# Tuning a minibinder against a SufBD core domain protein

Target sequence: MTEITKKITITDSEIVKLTEPGNYLIELTKPEATAEIFGSFSVSGEERAKIIVTIHHKAPQTLAKTNLRGVARDKAHLSFSGKIIIDEHCGSTNSFLTERILLLSDTATAEAIPDLEILSDDVKCSHAASVSSIPAEQLFYLMSRGISKAEAEKLIVAGFLRLD

Starting binder sequence: MRRLELSVDVERLTDDPDRPALRVTIRRRSAILVTVTVTLPPGWRAAEISRDRDVTVTAGRATLTASGDGTVTVIFVKD

Modelled complex:
């Protein structure tokens, strides 16, 4: 299955929200450009979704902060594939990519695949990924306050995805 | 429930422009097998590798394929 890459060019300071699964290329092309990239995704049933995000630093003194969050339930599968590319001669560049997936069922599956290509030496970057189950303590705390399990999960998911 | 916590950090070790070095740190806590690839500039090579045998390092590239808990550190230097 081949998807068209959605290209976003950052020349100054931008906030980018990714709303659908797909293949994204975010390019920082001017010195001192900054980007904050956010994506929240939820899959259920037997859905399979893949989000590919490439953060490409093509100029020095650039900053990108990327935060991808996902929830998978039932028998669904969610895949995050994130890549940080920092070109040659792009010093004083910082890039931070965080991927978090919450599994709400024993049968849901997920993956988070980091890839880094660092062609400049004056950089700081990190790529963090996690896949975990719903926190049992948080769930039981809410239920002890009289909230049903279904509603407690809904609250935890909303907070996790920032869907207040 | 399957759990994965993974971080890959790349940072410059020295201010000396004649002796540049980059530290790649891979920290994991994983119930499943993970693969991480970090590619560095042409001319960089691995000079030090932590004693974790799950890392394959070639000219300017580090690949970790492992499960369980651990921290791997690779120091890359430029010829």
């Amino acid at each position: 299955m081949t998807e068209i890459t959605k290209k976003i060019t950052i020349t100054d300071s931008e906030i980018v929200k990714l709303t659908e699964p797909g293949n994204y290329l975010i390019e920082l092309t001017k010195p001192e450009a900054t980007a904050e990239i956010f994506g929240s995704f939820s899959v259920s049933g037997e859905e399979r979704a893949k989000i590919i995000v490439t953060i490409h630093h093509k100029a020095p003194q650039t900053l990108a902060k990327t935060n991808l969050r996902g929830v998978a339930r039932d028998k669904a599968h969610l895949s995050f594939s994130g890549k940080i590319i920092i070109d040659e001669h792009c010093g004083s560049t910082n890039s931070f990519l965080t991927e978090r997936i919450l599994l709400l069922s024993d049968t849901a599956t997920a993956e988070a695949i980091p890839d880094l290509e660092i062609l400049s030496d004056d950089v700081k970057c990190s790529h963090a990924a996690s896949v975990s189950s719903i926190p049992a303590e948080q769930l039981f705390y809410l239920m002890s306050r009289g909230i049903s399990k279904a509603e407690a999960e809904k609250l935890i998911v909303a907070g996790f995805l920032r869907l207040d | 429930m399957r759990r994965l916590e993974l971080s890959v950090d790349v940072e410059r070790l020295t201010d000396d422009p004649d002796r540049p070095a980059l530290r790649v740190t891979i920290r994991r806590r994983s119930a499943i097998l993970v693969t991480v690839t970090v590619t560095l500039p042409p001319g960089w090579r691995a000079a030090e590798i932590s004693r974790d045998r799950d890392v394959t390092v070639t000219a300017g590239r580090a690949t970790l394929t492992a499960s369980g808990d651990g921290t791997v550190t690779v120091i890359f230097v430029k010829d």

The target is a SUF system FeS cluster assembly SufBD core domain-containing protein from the Patescibacteria group. The binder has 79 residues, and every residue numbered higher than that here belongs to the target. All structures and binding effects below are computed predictions, not measurements.

The site centres on two target strands joined by a loop carrying Asp121 and Asp122. The starting binder's first strand pairs with the backbone of Cys125, His127 and Ala129, and its third strand with Leu116 and Ile118. Binder Leu6, Val8, Val10, Val36 and Val38 cover the nonpolar row of Pro114, Leu116 and Ile118. This design is the first lead.

## 1. Position 22

Changing leucine 22 to histidine, in the second strand, makes predicted binding weaker. Like leucine, His22 rests against target Asp121, and it adds a hydrogen bond to that residue's backbone. Binder Arg12, however, loses its salt bridge to Asp122. The new bond may not repay the cost of shielding a polar side chain from water.

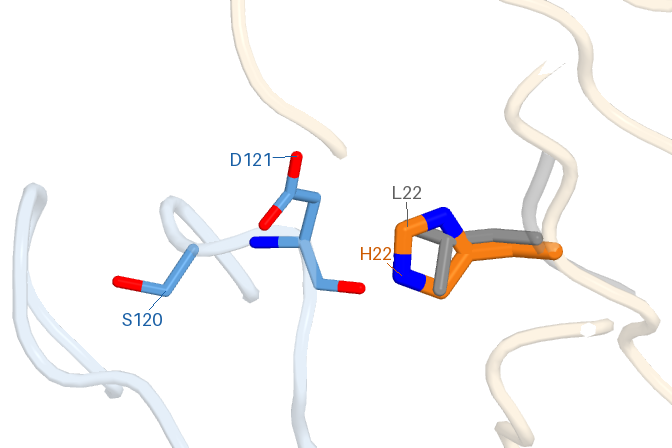
Leucine 22 to histidine beside target Ser120 and Asp121, with the old side chain gray, the new one orange and target residues blue. The close-ups each come from a single predicted structure, whose polar contacts are dashed; a bond that most other predictions lack is treated as absent in the text.

## 2. Position 11

With glutamate 11 to aspartate, predicted binding is essentially unchanged. Glu11, in the first strand, only grazes target Val123 and Lys124, while the shorter acid forms a salt bridge with Lys124. Binder Val10 loses contact with Ile118, possibly offsetting that gain. The change is not kept.

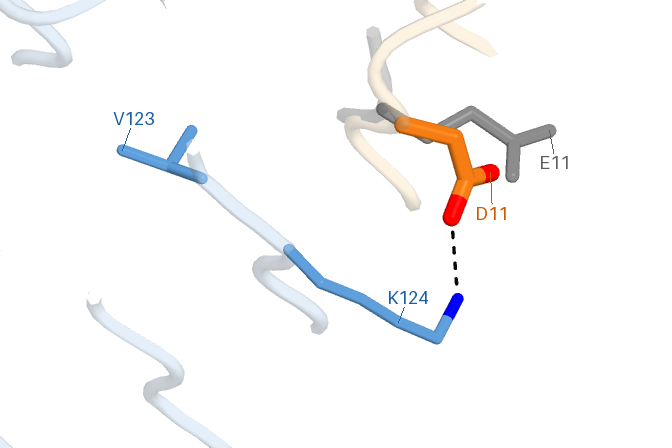
Glutamate 11 to aspartate beside target Val123 and Lys124.

## 3. Positions 36, 37 and 71

The mutant combining valine 36 to threonine, threonine 37 to glutamate and threonine 71 to glutamate ranks worse. Thr36 still meets target Pro114, but Glu37 loses the backbone hydrogen bond to Leu116, and position 71 has no lasting target contact either way. Looser pairing of the third strand is a plausible cause, though no single change can be blamed.

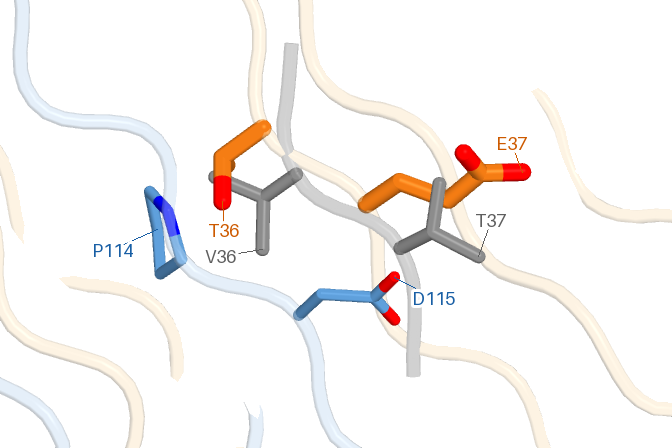
Threonine 37 to glutamate and valine 36 to threonine near target Pro114 and Asp115.

## 4. Position 5

Glutamate 5 to serine ranks about level with the current lead. Both side chains merely brush target Ala129 and Ser130, suggesting that this first-strand position contributes little. The starting design remains the lead.

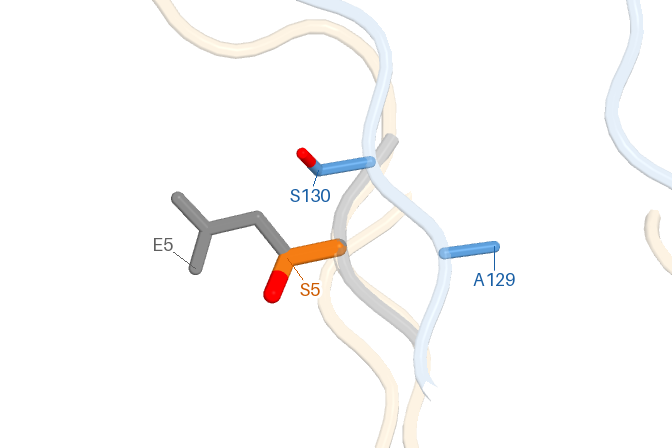
Glutamate 5 to serine near target Ala129 and Ser130.

## 5. Position 44

Tryptophan 44 to phenylalanine is predicted to boost binding. Either ring, on a binder loop, lies against target Asp121. Elsewhere, binder Pro41 gains contact with Ser120, Arg3 reaches Leu103, and Arg12 moves its salt bridge from Asp122 to Asp121. The smaller ring may let the target loop settle closer. This mutant becomes the current lead.

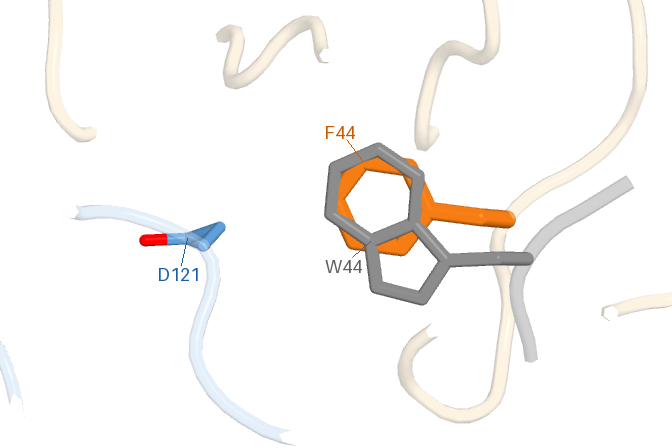
Tryptophan 44 to phenylalanine beside target Asp121.

## 6. Positions 7 and 11

Serine 7 to glycine with glutamate 11 to glycine reduces predicted binding. The current lead's Ser7 contact with target Ala128 fades, and its Glu11 salt bridge to Lys124 disappears. Glycine is also a poor strand former, so the pair may loosen the first strand.

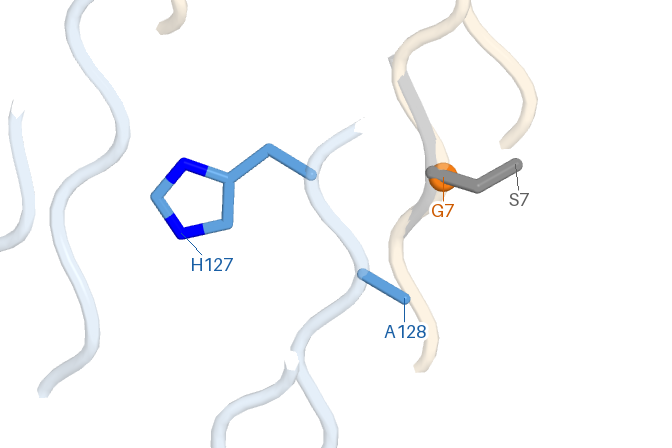
Serine 7 to glycine near target His127 and Ala128.

## 7. Positions 7 and 22

Pairing serine 7 to threonine with leucine 22 to asparagine gives weaker predicted binding. Thr7 only skims target Ala128, where serine sat closer. Asn22 stays against Asp121, but binder Arg12 loses its salt bridge there. This fits a nonpolar preference at position 22, although the changes are not separated.

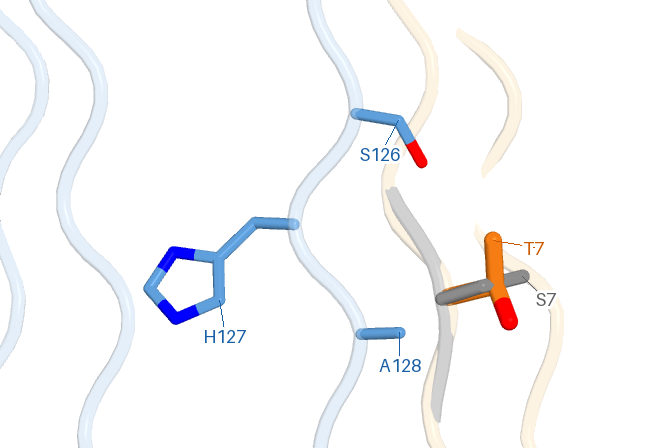
Serine 7 to threonine near target Ser126, His127 and Ala128.

## 8. Positions 9, 37 and 40

Together, aspartate 9 to leucine, threonine 37 to tyrosine and leucine 40 to isoleucine are predicted to diminish binding. Leu9 gains contact with target Lys124, which loses its salt bridge to binder Glu11. Tyr37 keeps the backbone bond to Leu116, and loop position 40 stays marginal. The contacts do not single out a cause.

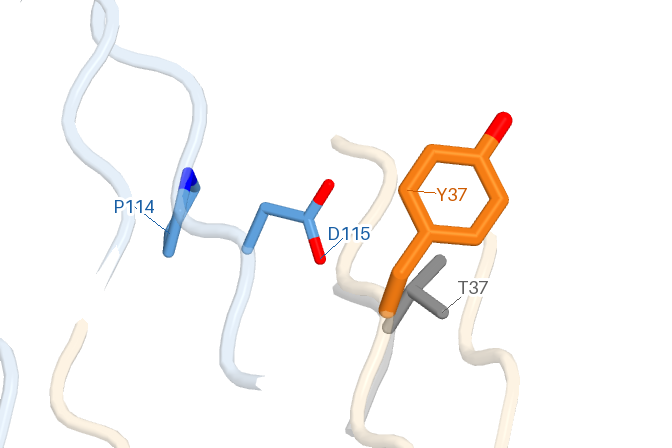
Threonine 37 to tyrosine near target Pro114 and Asp115.

## 9. Positions 8, 38 and 40

The mutant with valine 8 to leucine, valine 38 to isoleucine and leucine 40 to phenylalanine ranks far worse. Leu8 and Ile38 still meet target Leu116, Leu8 also reaches Pro114, and Phe40 makes little contact. Binder Val36 loses Pro114, however, and Thr37 loses its backbone bond to Leu116. The combined bulk probably pushes the paired strands apart.

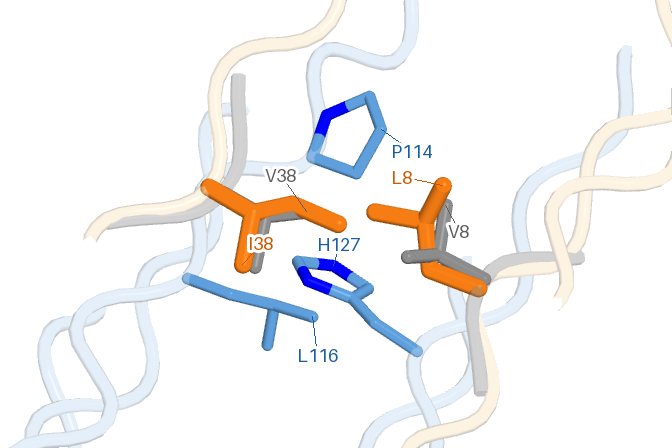
Valine 8 to leucine and valine 38 to isoleucine beside target Pro114, Leu116 and His127.

## 10. Positions 37 and 41

After threonine 37 to histidine and proline 41 to tyrosine, predicted binding is reduced. His37 retains the backbone bond to target Leu116. Tyr41 trades proline's packing against Ile118 for a backbone hydrogen bond and still touches Leu119 and Ser120. The contacts do not explain the decline, though lost loop rigidity might.

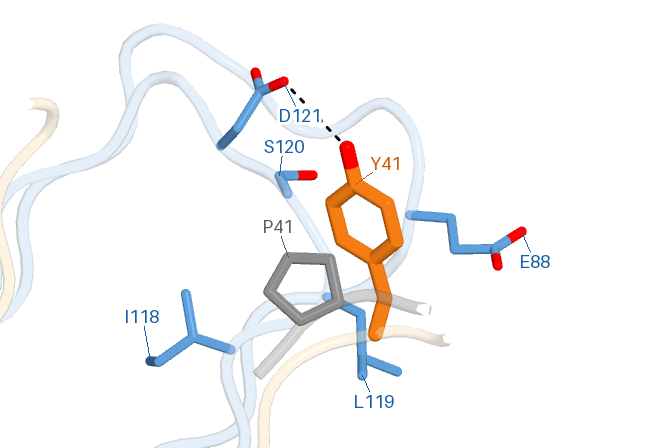
Proline 41 to tyrosine near target Glu88 and Ile118 through Asp121.

## 11. Position 6

Leucine 6 to isoleucine leaves predicted binding about the same. Ile6 keeps the contact with target Pro114 and the backbone bond to Ala129, and adds packing against Ala129. Binder Met1 loses its hydrogen bonding to Ser133. The current lead keeps leucine.

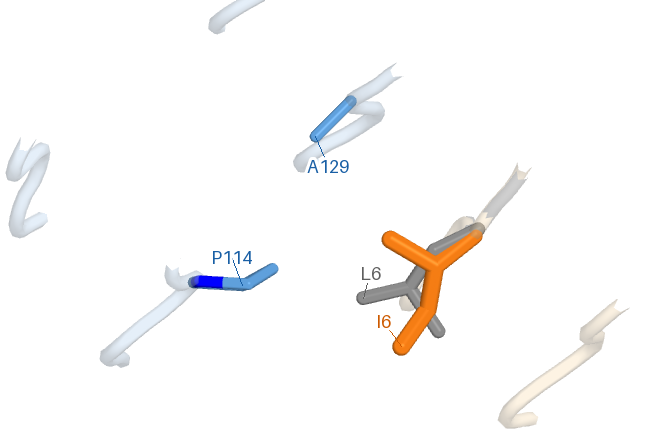
Leucine 6 to isoleucine beside target Pro114 and Ala129.

## 12. Positions 22 and 40

With leucine 22 to lysine and leucine 40 to glutamine, predicted binding is much weaker. Lys22 adds a salt bridge to target Asp121 and a hydrogen bond to the Ser120 backbone, while binder Arg12 shifts from Asp121 to Asp122. Gln40, like leucine, hardly reaches Ile118 or Leu119. Losing both leucines may undermine the binder's own nonpolar packing beside this loop.

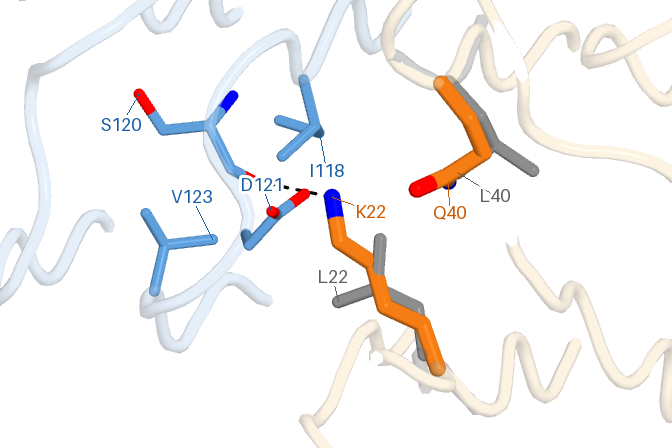
Leucine 22 to lysine and leucine 40 to glutamine near target Ile118, Ser120, Asp121 and Val123.

## 13. Positions 2 and 3

Arginine 2 to lysine plus arginine 3 to tyrosine improves predicted binding. Position 2 remains only loosely near target Val131 and Ser132. Tyr3 lies against both, giving up arginine's Leu103 contact and backbone bond to Val131. An aromatic ring may suit this strand end, but its effect is not isolated. Both changes enter the current lead.

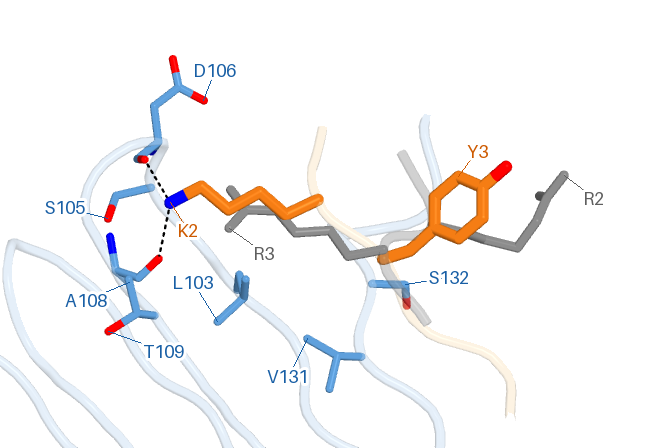
Arginine 3 to tyrosine and arginine 2 to lysine near target Leu103, Asp106, Val131 and Ser132.

## 14. Positions 6 and 62

Combining leucine 6 to isoleucine with alanine 62 to valine leaves predicted binding roughly unchanged. Ile6 exchanges packing against target Pro114 for Ala129 and holds its backbone bond. Position 62, in the sixth strand, stays outside the interface. Neither change is adopted here.

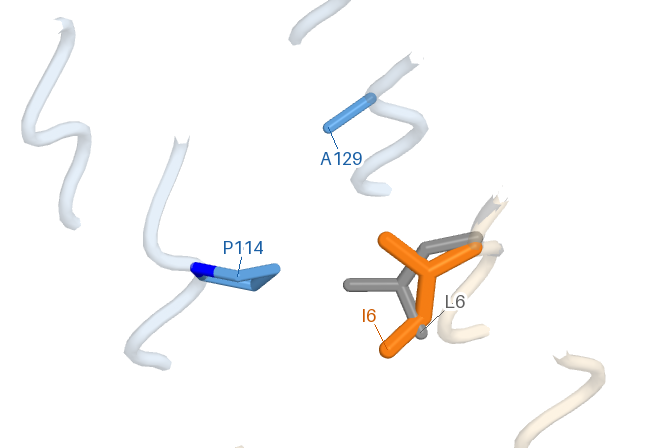
Leucine 6 to isoleucine with target Pro114 and Ala129.

## 15. Positions 2, 62 and 67

Lysine 2 to arginine, alanine 62 to valine and serine 67 to alanine together make predicted binding stronger. Unlike lysine, Arg2 nestles against target Leu103 and Asp106 and hydrogen bonds to the backbone of Ser105, Asp106 and Ala108, a good match for its donor-rich tip. It lacked this grip before Tyr3 arrived, so context seems to matter. Val62 and Ala67 make no persistent target contact but could help through the fold. All three changes are carried forward.

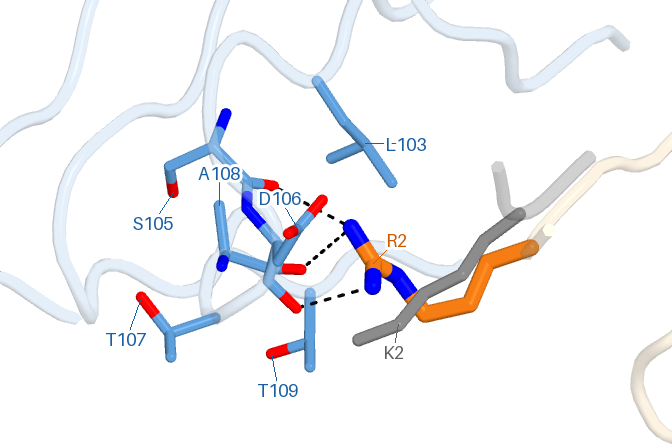
Lysine 2 to arginine beside target Leu103 and Ser105 through Thr109.

## 16. Positions 6 and 66

Leucine 6 to isoleucine with alanine 66 to aspartate ranks worse, and the current lead stands. Ile6 again swaps target Pro114 for Ala129, and binder Arg2 loses Leu103. Since isoleucine was neutral in earlier leads, Asp66 may be unsettling the sixth strand, away from the target, though it is not tested alone.

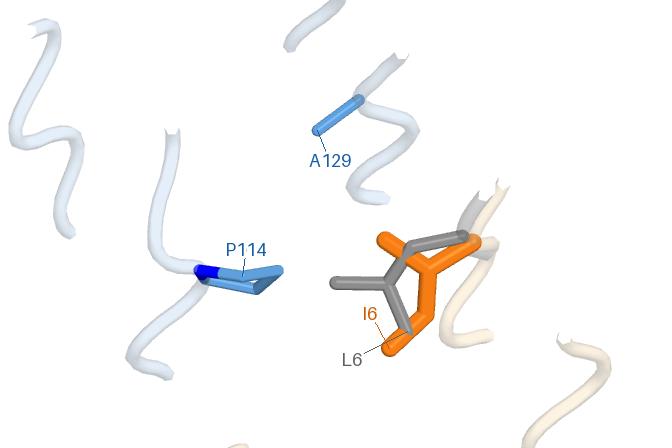
Leucine 6 to isoleucine near target Pro114 and Ala129.

## The final design and what the target wants

Mutant 15 is the best overall and ranks far better than the start. It carries Tyr3, Phe44, Val62 and Ala67, with the original Arg2 restored, and its interface is predicted with confidence.

Final binder sequence: MRYLELSVDVERLTDDPDRPALRVTIRRRSAILVTVTVTLPPGFRAAEISRDRDVTVTAGRVTLTAAGDGTVTVIFVKD

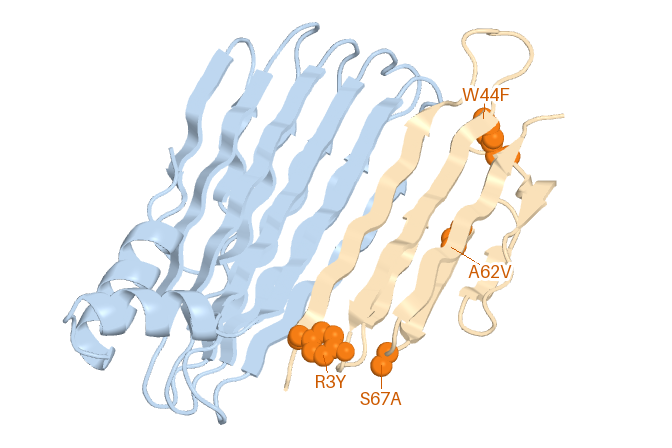
The final complex, with the target pale blue, the binder pale orange and side chains that differ from the start as orange spheres.

The predictions favor a binder that pairs its backbone with both target strands, through positions 4, 6, 8, 10 and 12 on one side and 37 and 39 on the other. Modest nonpolar side chains cover target Pro114, Leu116 and Ile118: valines at 8, 10, 36 and 38, and leucine at 6, where isoleucine offers no gain. Around target Asp121, they favor Leu22 and Phe44, with Arg12 supplying the positive charge and Pro41 lying along the loop. At the other end, the best model has Leu4 against target Val131, tyrosine at 3, and Arg2 bonding to the loop around Asp106.

The mutants that rank worse argue against polar residues at 22, glycines in the first strand, and combined extra bulk at 8, 38 and 40, though most of this evidence comes from grouped changes. An added salt bridge or hydrogen bond does not by itself ensure stronger predicted binding.